Side-chain replacements in a minibinder for a DUF5655 protein

The target was a DUF5655 domain-containing protein from Desulfovibrionaceae.

Target sequence: MSAVCPQDVRDFLDNWQADPLKAKEAFVVYKDFLVGLSGVSLDFKARPGISYSLRARHEAQRKRELFVLVDVVDDEPESRWLSVCFYADMITDPDEKGDYVPEGLMGEDACCFNLDEDDAAMRAYIAARLAEAARAAAAGA

Starting binder sequence: MTPQEKYQEVLELMKIYKSLSFKEQVEIFEALKDLDANKENYTKEEQIKIRNMMIELILTVKGLPGN

A model of the two together, with the target as the first chain:
């Protein structure tokens, strides 16, 4: 069963105009990947001036209620950037690009990856982490 | 306060933010937004730390975005 994209996500994207870091392009790529997965449901929490958080859960998960937060940080709406956060034990970080947030997700350690420059290599690196987390979630993590 | 004094104050508050009131936690986030808006006053390493602290608060402080 494919995920349903919340209407609020489409409304948010329609109103997101200034994007010097290409964070919107990256967000759409990650969102489309998640929408295309079987067994995934999406939730979207809008906090204007702070963040817009796209959260994904896989129906197979037994330990946790989500496997990723794809957050758009909105502290400067003219130059939004991304933070993509995972439970630290659901992904690997071979190039050591993540930042650990102790107890950051429901009391468990998080690993977050910032897309705060127009950086194609980082966009691809985050996409690999996203696929890795989705596989772990589908396996029941 | 100088830019460095502001940065050091936020670093100290972030060590204990979980024990602070919601109002105080919001004030830390607002201070981080100010540091980020004036990022030319900070080294690249400090800029990265500022953004990581913002992410920590966004993840851990319930109600921050919507209350």

All structures and binding effects described here were predicted by computer, and none was measured.

The first variant changed Phe29 to Met in the binder's second helix, where the ring had rested against target Ile50. The modelled interaction got much weaker, so the starting design remained the template. No reliable pose emerged, but a flexible methionine may have been a poor substitute for the broad, rigid ring.

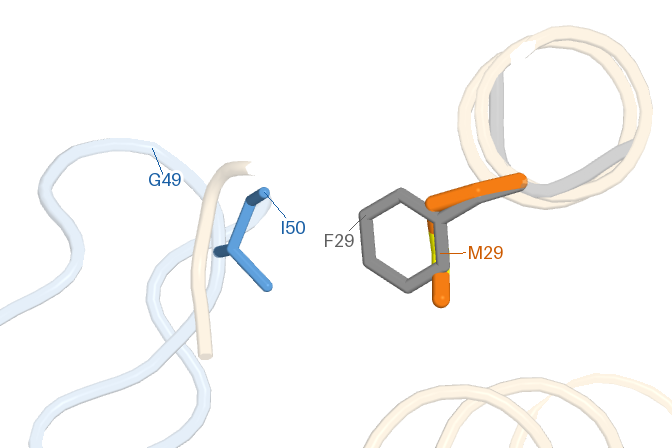
Phe29 to Met laid onto the template's pose near target Gly49 and Ile50, with the old side chain gray, the new one orange and target residues blue. The close-ups each come from a single predicted structure, whose polar contacts are dashed; only those that persist from model to model count as bonds in the text.

In the third helix, Ile55 sat against target Trp81, Ser83 and Cys112. Changing Ile55 to Leu gave a variant that scored below the template. Its placement was uncertain, though moving the side chain's branch point outward may have spoiled the fit.

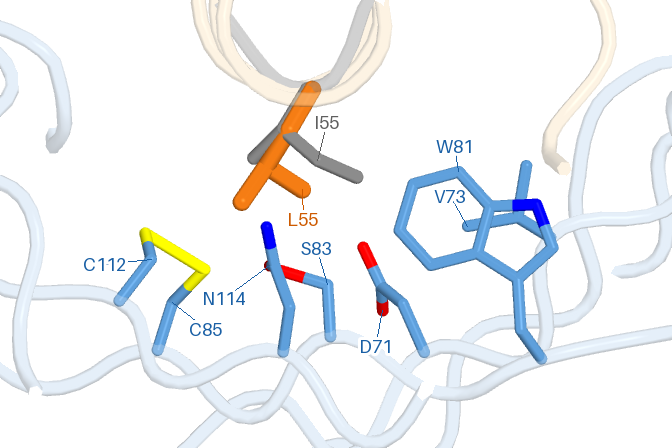
Ile55 to Leu laid onto the template's pose, near target Trp81, Ser83 and Cys112.

Ile55 to Val shortened the same side chain, facing the same three target residues. This variant was expected to be a stronger binder and became the template. Valine kept those contacts, and the backbone of binder Ile58 gained a hydrogen bond to target Arg47. Given leucine's result, the site probably preferred a compact residue branched near the backbone.

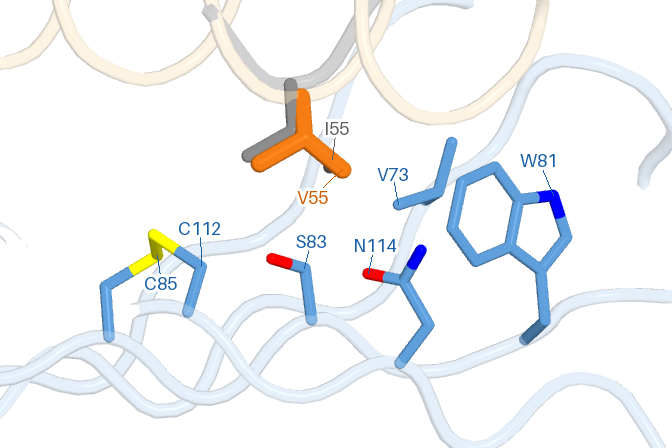
Ile55 to Val among target Trp81, Ser83 and Cys112.

Lys62 to Phe replaced a third-helix residue that had no lasting contact with the target. The modelled interaction became much stronger, and the replacement was carried forward. The ring lay against target Arg47 and Ile50, probably burying surface that lysine had left exposed. The backbones of binder Gly63 and Asn67 gained hydrogen bonds to target Arg55 and Arg47 respectively, while binder Ile58 lost its bond.

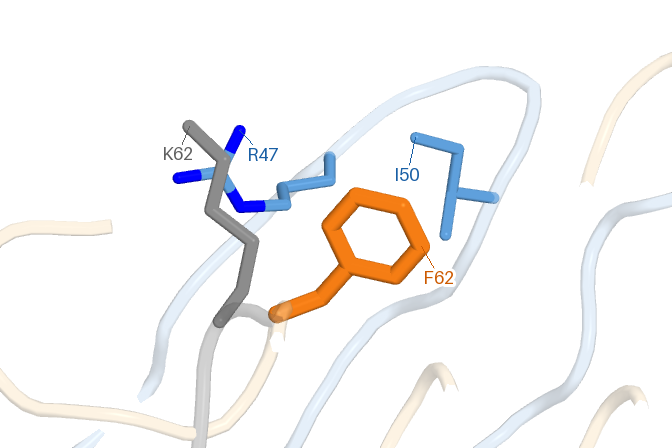
Lys62 to Phe beside target Arg47 and Ile50.

Leu59, also in the third helix, touched target Leu69, Cys85, Val101 and Gly104. Leu59 to Trp scored far below the template. Tryptophan added target Cys112 to those partners, but binder Asn52, Val55 and Glu56 each lost an interaction, suggesting that the bulky ring displaced its neighbours.

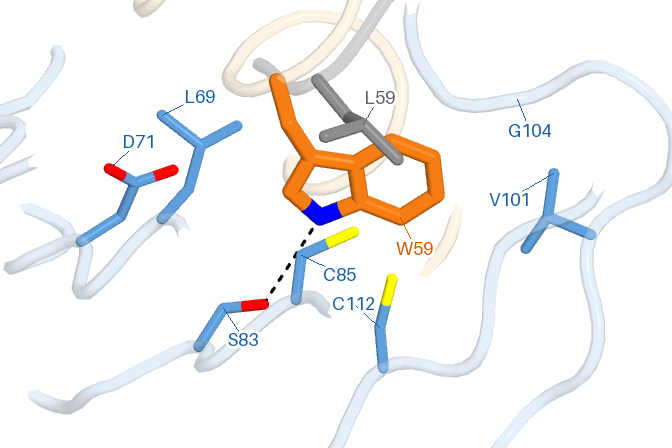
Leu59 to Trp among target Leu69, Cys85, Val101 and Cys112.

Lys33 to Gln altered a second-helix residue that hydrogen-bonded to the backbone of target Gly49 and leaned on target Asp75. The result was expected to be a weaker binder. Both contacts survived, so the likely cost was losing a positive charge beside the acidic Asp75.

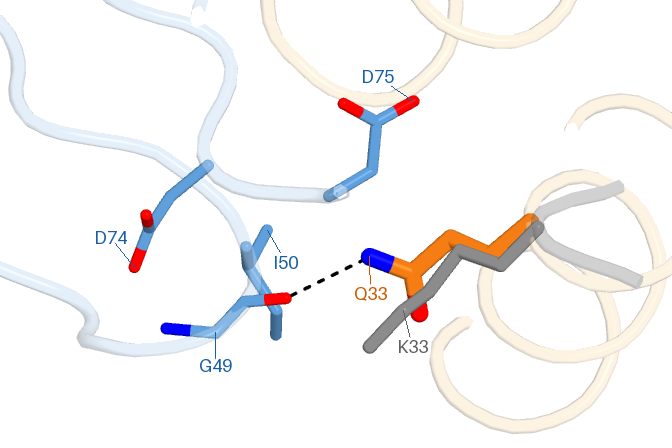
Lys33 to Gln near target Gly49 and Asp75.

Leu59 to Val trimmed the side chain facing target Leu69, Cys85, Val101 and Gly104. It scored about level with the template, which kept leucine. Valine held on to the first two partners and traded the others for target Leu105. This patch apparently tolerated a smaller aliphatic residue far better than a large aromatic one.

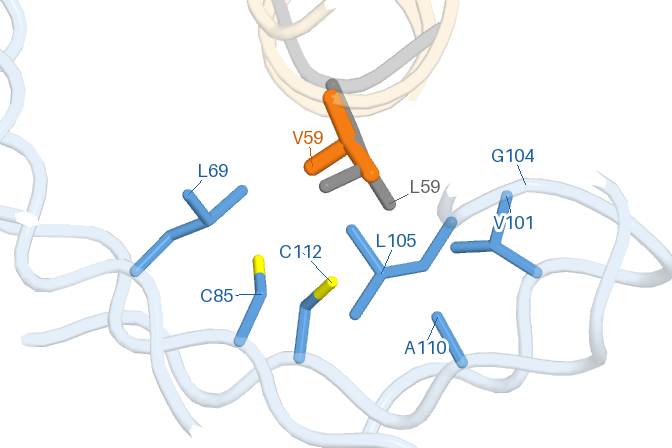
Leu59 to Val among target Leu69, Cys85 and Leu105.

Lys33 to Tyr put a ring in place of the lysine that reached target Gly49 and Asp75. Here the modelled interaction got much weaker. Tyrosine touched target Asp75 and Glu76 but made no hydrogen bond to Gly49. Losing both the bond and the charge could explain why it fared worse than glutamine.

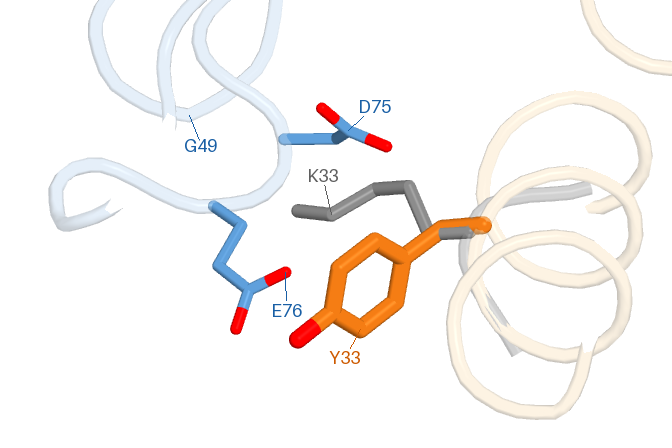
Lys33 to Tyr near target Gly49, Asp75 and Glu76.

Arg51, in the third helix, lay against target Trp81 and formed a salt bridge with target Asp116. With Arg51 to Ile, the design was expected to be a far weaker binder. Isoleucine still met Trp81, which pointed to the missing salt bridge as the cause.

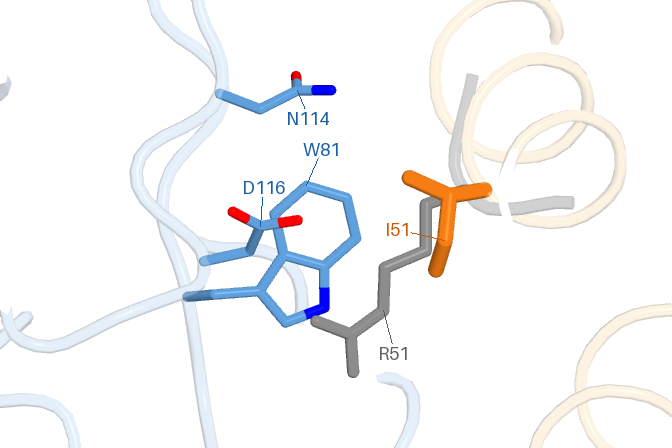
Arg51 to Ile beside target Trp81 and Asp116.

Phe22 to Leu changed a second-helix residue that only grazed target Arg47. Predicted binding hardly moved, and the template stayed as it was. Leucine made no consistent contact, so the position probably contributed little to the interface.

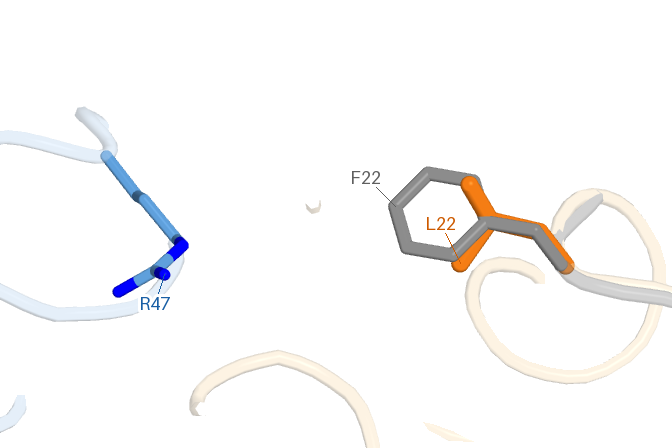
Phe22 to Leu near target Arg47.

Gly63 to Asp added a side chain at the end of the third helix, where only the backbone had bonded to target Arg55. The variant scored above the template and took its place. Aspartate kept that bond, formed a salt bridge with Arg55, hydrogen-bonded to target Ser53 and touched target Leu69. These gains seemingly outweighed any repulsion from target Asp71 nearby.

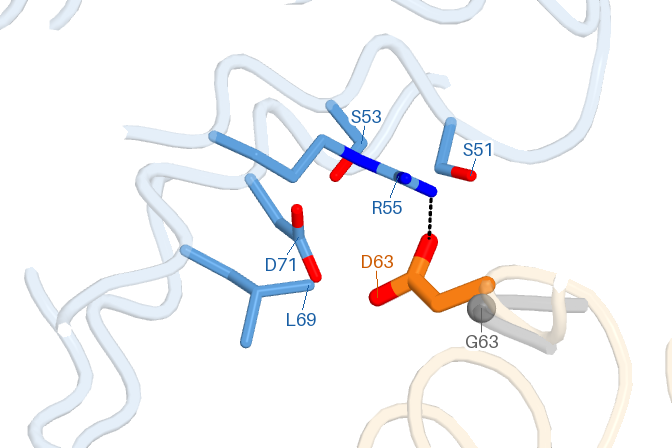
Gly63 to Asp among target Ser53, Arg55, Leu69 and Asp71.

Arg51 to Lys offered a different basic side chain to target Trp81 and Asp116. The modelled interaction was essentially unchanged, and arginine stayed. Lysine preserved both the packing and the salt bridge. Set beside the isoleucine result, this suggested that positive charge mattered more than arginine's particular shape.

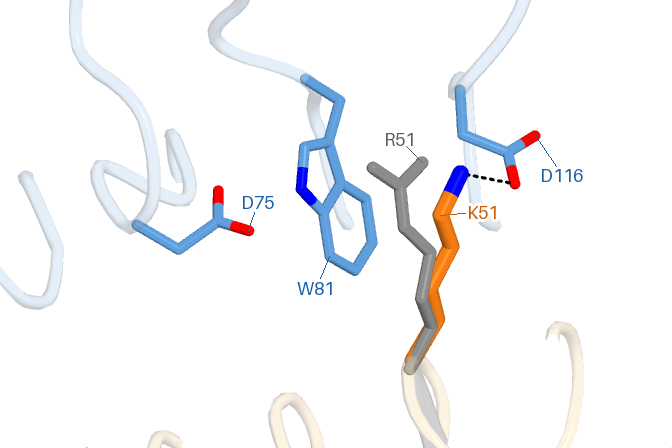
Arg51 to Lys beside target Trp81 and Asp116.

Phe62 to Met removed the ring lying on target Arg47 and Ile50. This variant scored on a par with the template and was not adopted. Methionine covered the same residues and bonded to Arg47 through its backbone, while binder Asp63 and Leu64 each lost a backbone hydrogen bond. A sizeable nonpolar side chain seemed sufficient, aromatic or not.

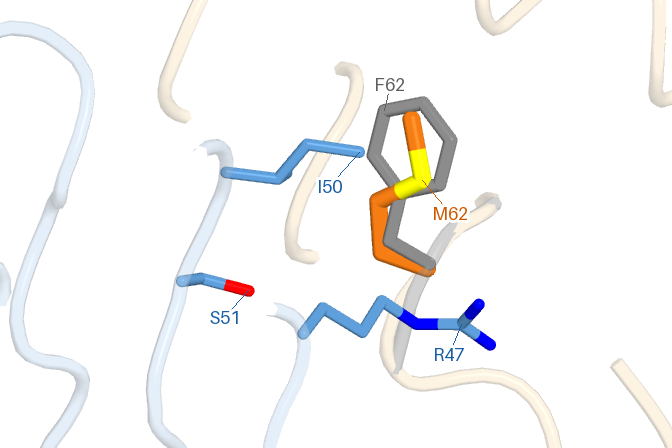
Phe62 to Met beside target Arg47 and Ile50.

Asn67 to Trp enlarged the tip of the binder's tail, whose backbone hydrogen-bonded to target Lys45 and Arg47. A weaker binder was predicted. Tryptophan lay instead against target Asp43, Arg55, Ala56, Arg57, Glu65 and Leu66, but the backbone bonds vanished and binder Phe62 lost contact with Arg47. The new packing probably did not repay those losses.

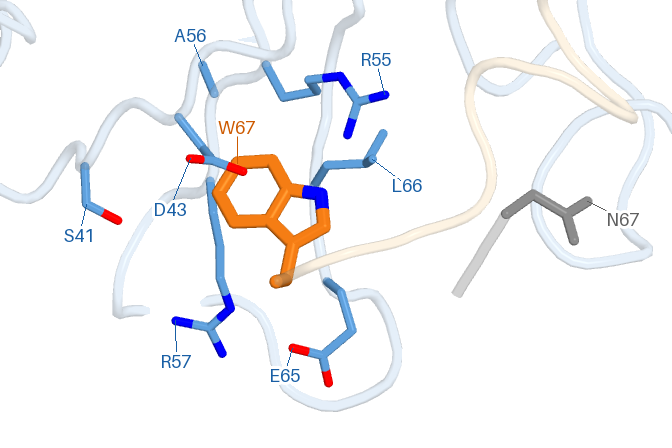
Asn67 to Trp, with the template laid onto the variant's pose, near target Asp43, Arg55, Arg57 and Glu65.

Leu64 to Asn changed a tail residue whose backbone bonded to target Lys45. The modelled interaction stayed much the same, and leucine was retained. Asparagine found no stable partner and binder Asp63 lost its backbone bond, but binder Leu59 and Phe62 gained contacts that may have compensated.

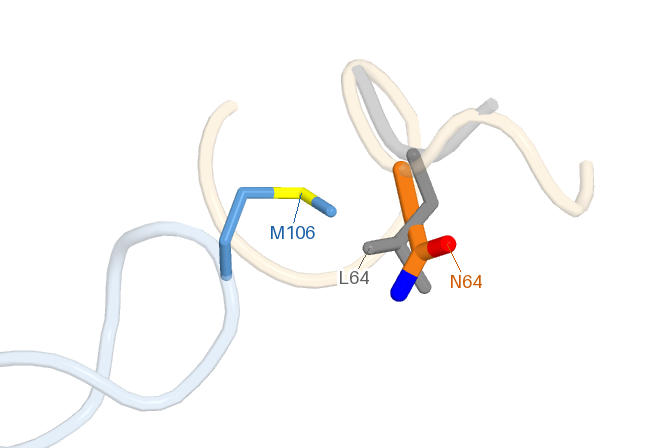
Leu64 to Asn near target Met106.

Asn52, in the third helix, hydrogen-bonded to target Asp99 and Asn114. Asn52 to Tyr scored about even with the template and was not kept. The ring lay on target Asp99 and Val101 and bonded to the backbone of target Tyr100. Among other shifts, binder Asp63 lost its salt bridge, so gains and losses may have cancelled.

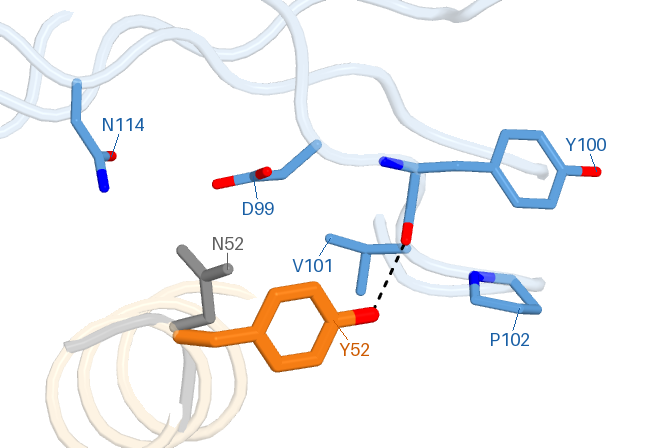
Asn52 to Tyr near target Asp99, Tyr100, Val101 and Asn114.

The best design in the series combined Ile55 to Val, Lys62 to Phe and Gly63 to Asp. It was expected to be a much stronger binder than the start, and its interface was modelled with confidence.

Final binder sequence: MTPQEKYQEVLELMKIYKSLSFKEQVEIFEALKDLDANKENYTKEEQIKIRNMMVELILTVFDLPGN

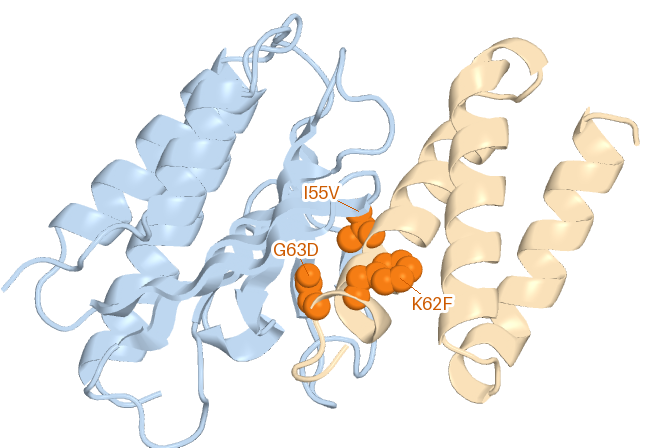
The whole final complex, with the target pale blue, the binder pale orange and the side chains that differ from the start as orange spheres.

The predictions favored a binder whose third helix laid well-sized nonpolar residues across the target's strands: a compact valine at 55, leucine or valine at 59, and phenylalanine or methionine at 62, with Phe29 from the second helix covering target Ile50. Around this core they favored complementary charges, namely binder Lys33 near target Asp75, arginine or lysine at 51 for target Asp116, and binder Asp63 for target Arg55. Binder positions 22, 52 and 64 each tolerated the one alternative tried. The choices to avoid, by these predictions, were methionine at 29, leucine at 55, tryptophan at 59 or 67, and giving up the positive charge at 33 or 51.